A lone arginine stood out among the glutamates and aspartates of a largely helical site on the target, a DUF86 domain-containing protein from a Gemmatimonadota bacterium. The binder was a 113-residue nanobody, numbered sequentially along its chain. All structures and binding effects described here were predicted by computation, and none was measured.

Target sequence: MGADFSNLLLELDQLESELEAIRVVVDEGQEMYAAAPTAREAALRHLEMAMRHVLDSAWSLIEESQWEEPEDGLDAIEILAEEDVLPGPLAVSLIGLAEYATEHGESAGWDADAEESYERLSEAVDSLAEYQEYLHQYLKELG

Starting nanobody: QVQLQESGGGLVQPGGSLRLSCAASGTTVSRSAMGWYRQAPGKERELVASILGRSKIYYAESVEGRFTISRDNVKNTLYLQMNSLKPEDTAMYYCRDIRRNSWGQGTQVTVSS

Co-folded model of the target and the binder:
Amino acid sequence: MGADFSNLLLELDQLESELEAIRVVVDEGQEMYAAAPTAREAALRHLEMAMRHVLDSAWSLIEESQWEEPEDGLDAIEILAEEDVLPGPLAVSLIGLAEYATEHGESAGWDADAEESYERLSEAVDSLAEYQEYLHQYLKELG
Amino acid sequence: QVQLQESGGGLVQPGGSLRLSCAASGTTVSRSAMGWYRQAPGKERELVASILGRSKIYYAESVEGRFTISRDNVKNTLYLQMNSLKPEDTAMYYCRDIRRNSWGQGTQVTVSS
């Protein structure tokens, strides 16, 4: 009768794929990013998918831990912070990135400002890697 | 539409205190993830303190024990009590509604003899 984290681990694997795609674009640098509108659009779609995996994995952990059911995906991040799975600054970053991704990840979104979007993608690379690390460490300690 | 207005900045001597206020409209401070940020000249804007919608509070290491974030649900206002101020605390201080990515215009804090 143990908790089943297989769905959570699948979400984290998919998150890692999205993170690596974003990292490639960020690692080319701000000037290359600003000059490449197709790469910018692709990177923002990767951010949207990455944030969906963050929210879904957070929800899965909450469900398997039998904690209070979240009101929405952003509340799931706050619950992880309340349970000390995530540090506060990381939760703050993830909440802001999730809102940014929703605003700019849909087809109805306009071209995001290249400077702002590069800064948000750079933040995402760090925060998503940190999220992966905290989630994996938490699961390791449960085991 | 979220509107945030900071106040309470000023010139203060080292060791002094200031209380910053952030009056909000278009959002409910007690249910929102809110933060105080600062930006010193030539430096990147940094998170100083945050309070999440579920009231979890976090502080930057450089201000731990000296600054206190709080909110007044009736006045819909976020506060930053800053004690034992140092010259290194000199910066423009900004209030942010994190979920809405809304920023105030900032209030200047200058710590100088």
């Amino acid at each position: 009768m143990g908790a089943d984290f297989s769905n959570l681990l699948l979400e984290l694997d998919q998150l890692e794929s999205e993170l690596e795609a974003i990292r490639v674009v960020v690692d080319e640098g701000q000037e290359m990013y600003a000059a490449a509108p197709t790469a910018r659009e692709a990177a923002l779609r990767h951010l949207e998918m990455a944030m969906r995996h963050v929210l879904d994995s957070a929800w899965s952990l909450i469900e398997e831990s039998q904690w209070e059911e979240p009101e929405d995906g952003l509340d799931a991040i706050e619950i992880l912070a309340e349970e000390d799975v995530l540090p506060g600054p990381l939760a703050v970053s993830l909440i802001g990135l999730a809102e940014y991704a929703t605003e700019h990840g849909e087809s109805a979104g306009w071209d995001a400002d290249a400077e702002e979007s590069y800064e948000r993608l750079s933040e995402a690379v760090d925060s998503l890697a940190e999220y992966q690390e905290y989630l994996h460490q938490y699961l390791k300690e449960l085991g | 539409q979220v509107q945030l207005q900071e106040s309470g900045g000023g010139l203060v001597q080292p060791g002094g205190s200031l209380r910053l206020s952030c009056a909000a409209s278009g959002t409910t401070v007690s249910r929102s993830a809110m933060g105080w940020y600062r930006q010193a000249p030539g430096k990147e804007r940094e998170l100083v303190a945050s309070i999440l919608g579920r009231s979890k509070i976090y502080y930057a290491e450089s201000v731990e024990g000296r600054f206190t974030i709080s909110r007044d649900n009736v006045k819909n206002t976020l506060y930053l009590q800053m004690n034992s101020l140092k010259p290194e605390d000199t910066a423009m201080y900004y209030c942010r509604d994190i979920r809405r990515n809304s920023w105030g215009q900032g209030t200047q804090v200058t710590v100088s003899s």

Each design added one mutation to the baseline, the best nanobody up to that point.

## Design 1: position 99

Binder R99, in CDR3, was changed to Y. It had formed salt bridges with target D72 and E99 and lain against L74, I95 and E99. The mutation appeared to impair predicted binding. No reliable pose emerged, leaving it unclear whether lost charge or the rigid ring was responsible.

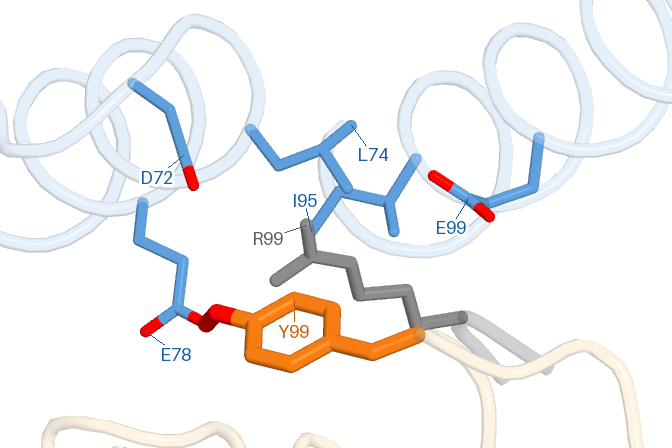
R to Y at position 99 near target D72, L74, I95 and E99, with the old side chain gray, the new one orange and target residues blue. These views use one predicted model apiece and draw its polar contacts as dashes; the text goes by what most predictions agree on, which may be fewer bonds.

## Design 2: position 101

Binder N101, which only grazed target E116 and R120, became D. Predicted affinity was maintained. D101 formed a salt bridge with R120, but the cost of stripping water from both charges may have offset it.

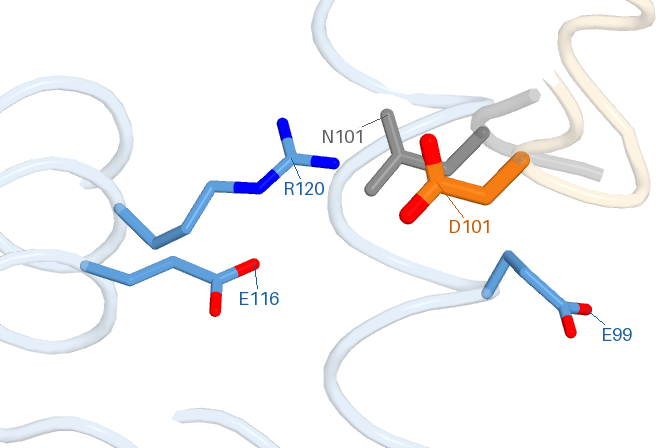
N to D at position 101, with target E99, E116 and R120.

## Design 3: position 58

Binder Y58, in CDR2, became W. The tyrosine had hydrogen-bonded to the backbone of target A81 and rested on G88 and P89. Swapped into the baseline, the mutation greatly boosted predicted binding. W58 lost the hydrogen bond but kept the packing, and its broader ring probably covered the exposed glycine and proline better. This design became the baseline.

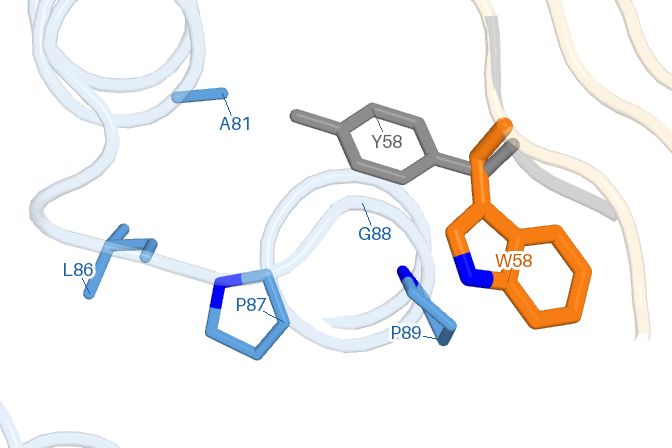
Y to W at position 58, with target A81, G88 and P89.

## Design 4: position 101

N to D at position 101 was repeated alongside W58, with the binder's asparagine still only skimming target E116 and R120. The outcome was no real change in computed binding. The salt bridge with R120 reappeared, again without evident benefit.

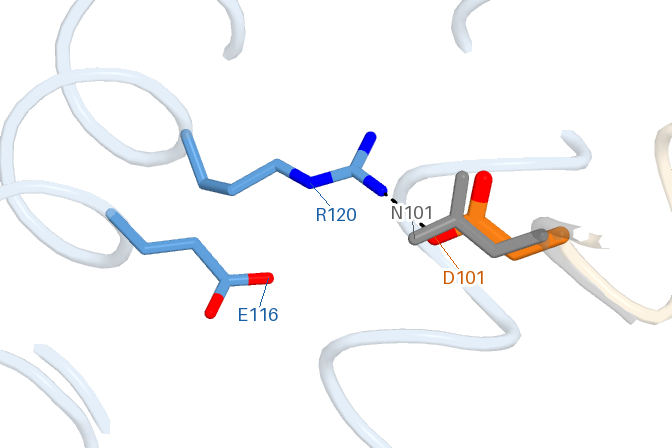
N to D at position 101, with target E116 and R120.

## Design 5: position 98

Binder I98, in CDR3, sat against target V92 and I95 and was changed to L. This variant was predicted to bind much worse. L98 retained V92 but lost I95, suggesting that shape mattered here, since the two isomers are similarly hydrophobic.

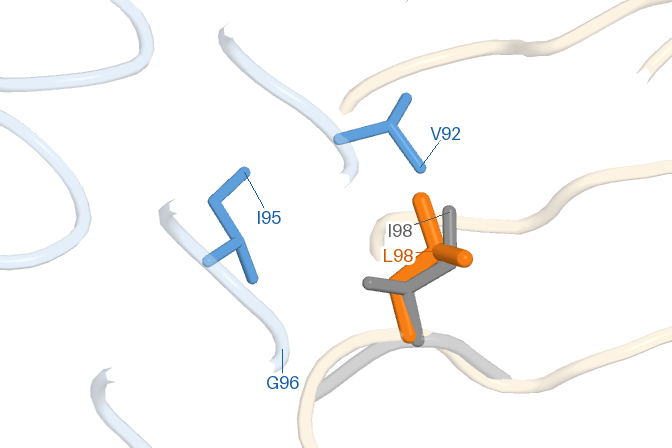
I to L at position 98, with target V92, I95 and G96.

## Design 6: position 101

Binder N101, in marginal contact with target E116 and R120, became T. The mutation appeared to impair modelled binding severely. T101 packed against R120, while binder R54 lost a salt bridge with target E82. The branched threonine may have shifted the pose in a way that the similarly shaped asparagine and aspartate did not.

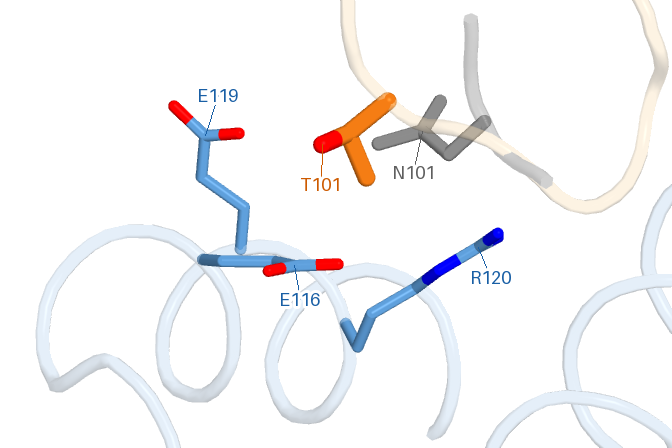
N to T at position 101, with target E116, E119 and R120 and the old binder laid onto the new pose.

## Design 7: position 52

Binder L52, in CDR2, leaned on target E78 and was changed to H. Predicted affinity worsened sharply. The complex could not be modelled with confidence, possibly because a rigid ring fitted poorly in the leucine's space.

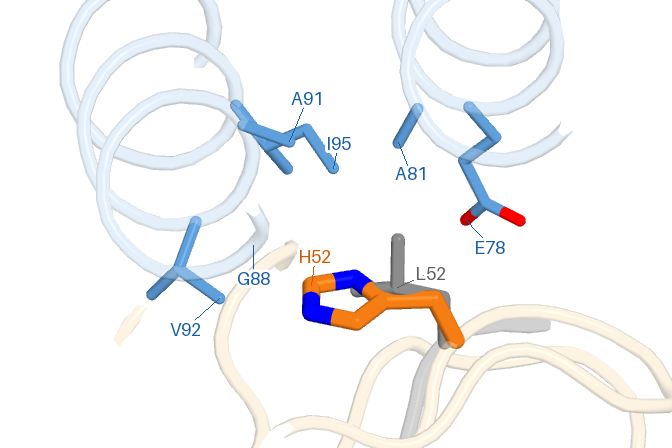
L to H at position 52, laid onto the earlier design's pose, with target E78, A81 and V92.

## Design 8: position 54

Binder R54, in CDR2, became Y. It had formed salt bridges with target E68, D75 and E82, made a backbone hydrogen bond to E78, and lain along E78 and I79. Introduced into the baseline, the mutation greatly weakened predicted binding. No dependable pose was found, but a neutral ring would be unlikely to replace arginine among these acids.

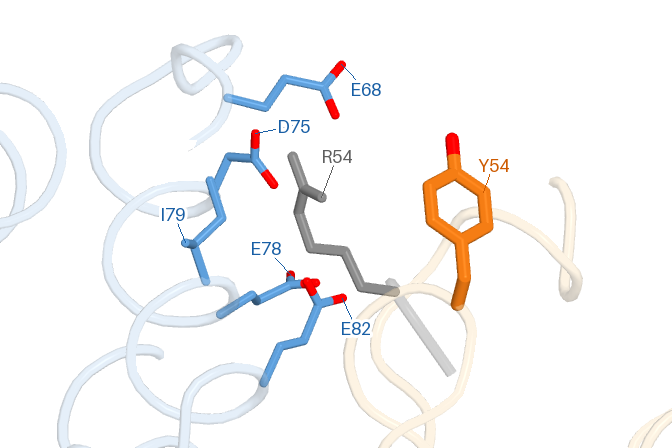
R to Y at position 54, with target E68, D75, E78, I79 and E82.

## Design 9: position 54

R to K at position 54 replaced the same binder arginine, which bridged target E68, D75 and E82 and contacted E78 and I79. The outcome was a large loss of predicted binding. K54 kept only the salt bridge with E68. Charge alone seemed insufficient, probably because arginine's broad guanidinium group can engage several carboxylates more readily than lysine's amine.

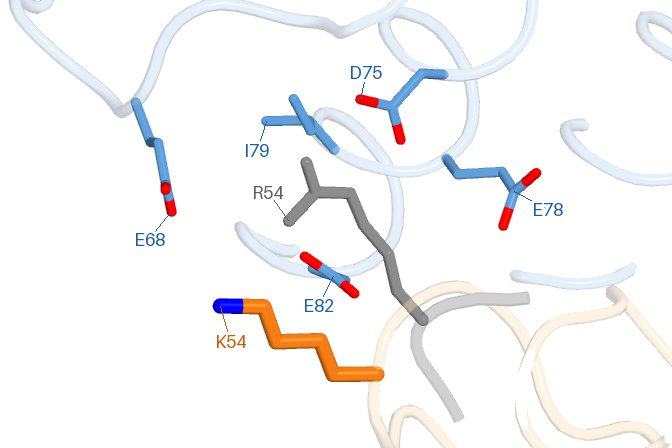
R to K at position 54, with target E68, D75, E78, I79 and E82.

## Design 10: position 98

Binder I98, which packed against target V92 and I95, became H. This variant was predicted to bind better. H98 contacted V92 but not I95, and binder L47 lost its contact with V92. Meanwhile, binder N101 settled against target G96 and hydrogen-bonded to its backbone. Because leucine had also lost I95, the benefit probably came from histidine letting CDR3 sit differently. The design became the baseline, carrying W58 and H98.

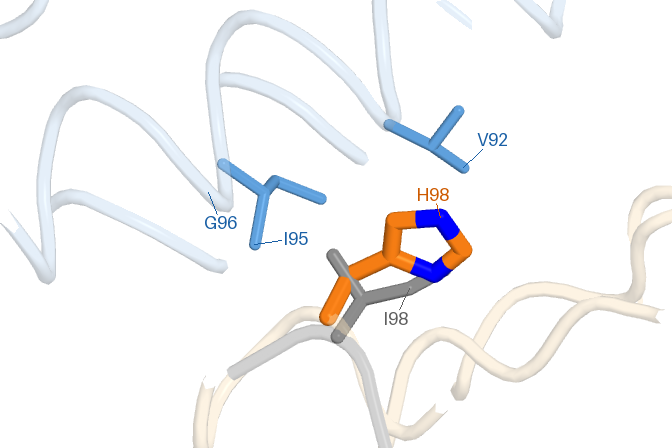
I to H at position 98, with target V92, I95 and G96.

## Design 11: position 54

R to K at position 54 was repeated on the new baseline, where the binder's arginine bridged target E68, D75 and E82 and contacted E78, I79 and E82. The mutation again appeared to impair predicted binding heavily. This time no trustworthy pose resulted, consistent with a specific need for arginine.

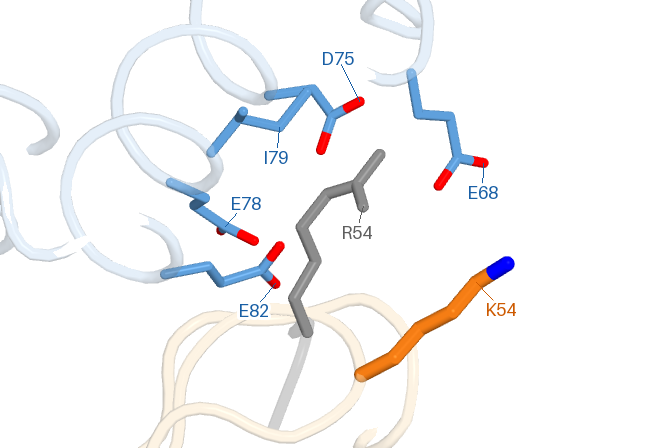
R to K at position 54, with target E68, D75, E78, I79 and E82.

## Design 12: position 99

Binder R99, now bridging target D72 and E78 and touching L74, became L. Computed affinity was maintained. L99 packed against target E99, and binder A33 and K56 gained contacts with target I95 and A81, respectively. Binder N101 lost its contacts with G96 and a hydrogen bond to R120. New packing may have balanced the losses, so tyrosine's earlier penalty, on a different baseline, might have reflected shape more than charge.

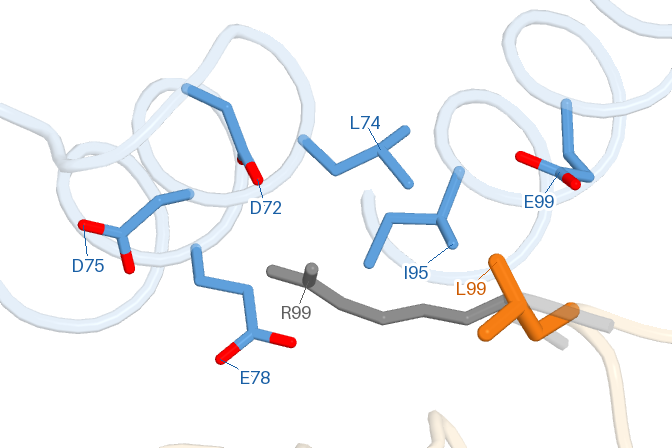
R to L at position 99, with target D72, L74, E78, I95 and E99.

## Design 13: position 52

Binder L52, resting on target E78, became F. Placed in the baseline, the mutation strongly impaired predicted binding. F52 reached target E78, A81, G88, A91 and V92, but binder R54 lost its hydrogen bond and packing with E78, and N101 lost its hydrogen bond to G96. As with histidine, a ring here probably displaced more valuable interactions.

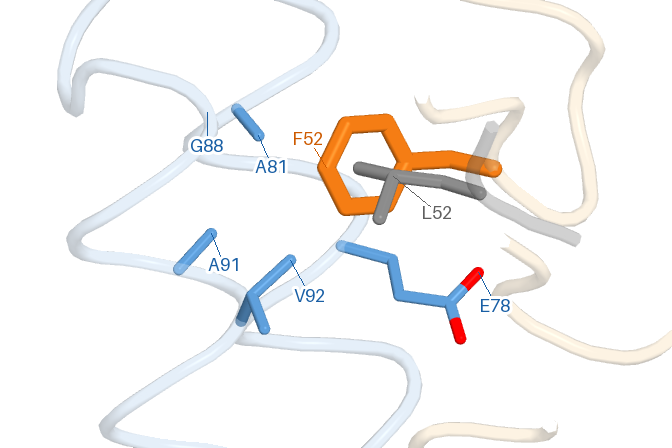
L to F at position 52, with target E78, A81, G88, A91 and V92.

## Design 14: position 96

Binder R96, in CDR3, lay close to the like charge of target R120 and was changed to Q. The outcome was a large loss of modelled binding. Q96 made no stable target contact. Binder R99 gained packing on target I95, while R54 lost packing on E82 and N101 on G96. Removing a repulsion would ordinarily help, and these contacts did not clearly explain the result.

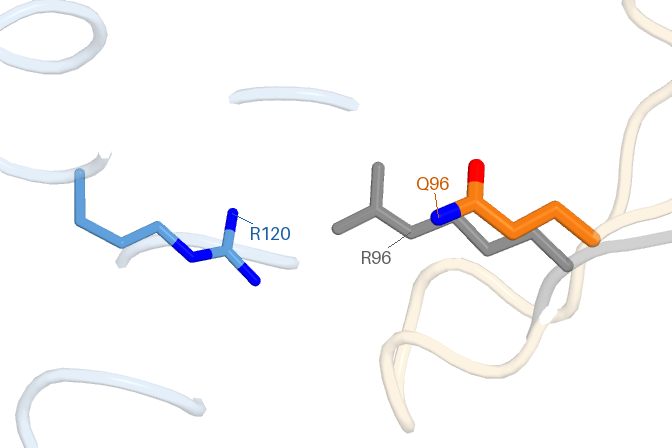
R to Q at position 96, with target R120.

## Design 15: position 32

Binder S32, in CDR1, had no persistent target contact and became R. This variant was predicted to bind far worse. Its pose was uncertain, and the long side chain may have crowded the interface or neighboring loops despite the favorable charge.

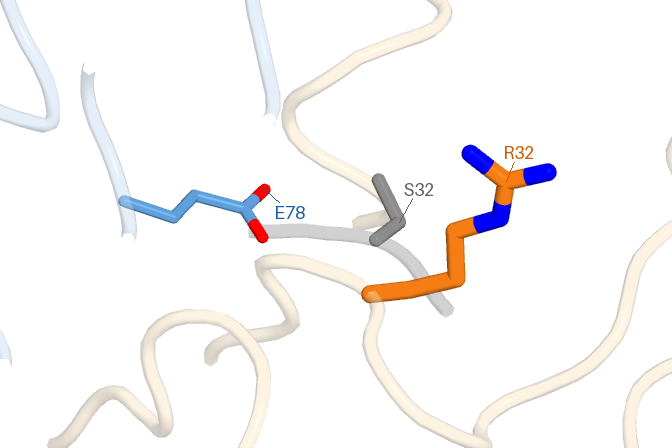
S to R at position 32, with target E78.

## Design 16: position 31

Binder R31, in CDR1, formed a salt bridge with target E71 and was changed to D. The mutation appeared to have no real effect on predicted binding. D31 made no lasting contact, suggesting that the original pair was exposed and contributed little.

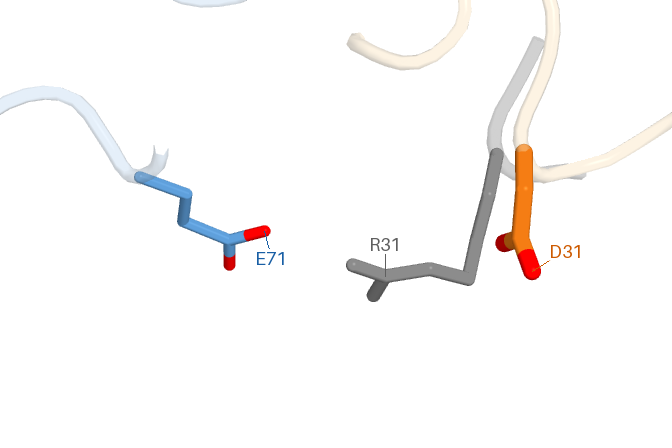
R to D at position 31, with target E71.

## Design 17: position 56

Binder K56, in CDR2, formed a salt bridge with target D84 and became N. Predicted affinity worsened. The shorter, neutral N56 only brushed A81 and E82, so the lost pairing with D84 was the likely cause.

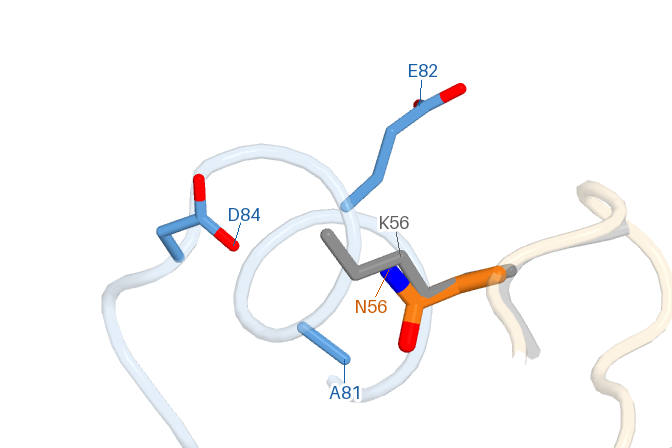
K to N at position 56, with target A81, E82 and D84.

## Design 18: position 96

Binder R96, near target R120, became Y. Swapped into the baseline, the mutation left predicted binding about the same. Y96 hydrogen-bonded to R120, and binder A33 gained packing on target I95, while N101 lost packing on G96. Given the glutamine result, a large side chain may have mattered more here than charge.

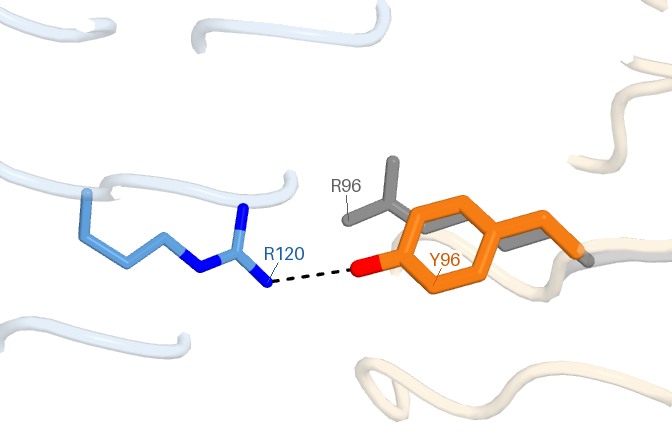
R to Y at position 96, with target R120.

## Final design and target preferences

The best nanobody was design 10, combining Y to W at position 58 with I to H at position 98. Its interface was modelled with confidence, and it was predicted to bind far better than the starting nanobody.

Final nanobody: QVQLQESGGGLVQPGGSLRLSCAASGTTVSRSAMGWYRQAPGKERELVASILGRSKIWYAESVEGRFTISRDNVKNTLYLQMNSLKPEDTAMYYCRDHRRNSWGQGTQVTVSS

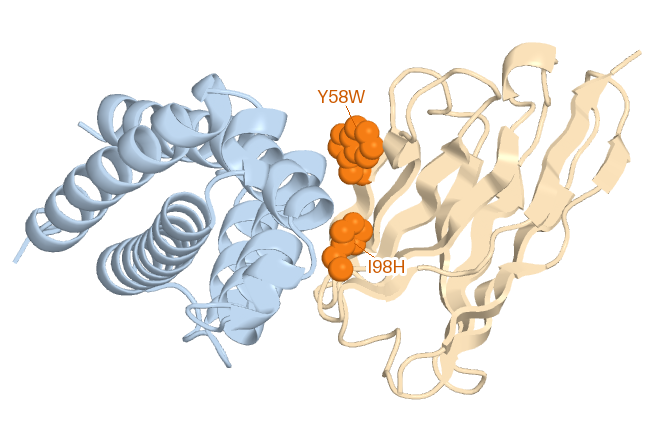
The final complex, with the target pale blue, the binder pale orange and the side chains that differ from the start as orange spheres.

The predictions favored an interface carried largely by CDR2. They called for arginine at binder position 54 against target E68, D75 and E82, lysine at 56 to reach D84, and tryptophan at 58 over G88 and P89. In CDR3, they favored histidine at 98 beside target V92, with asparagine at 101 near G96 and R120.

Other binder positions offered some latitude. Aspartate was tolerated at 31 and, before H98 was introduced, at 101. Leucine was tolerated at 99 and tyrosine at 96.

The predictions argued against replacing R54 even with lysine, exchanging L52 for a ring, or shortening and neutralizing K56. They also disfavored arginine at 32, glutamine at 96, leucine at 98, tyrosine at 99 and threonine at 101. Overall, they favored side chains that fitted the target while preserving the contacts of R54, and extra packing or an added salt bridge did not by itself ensure a gain.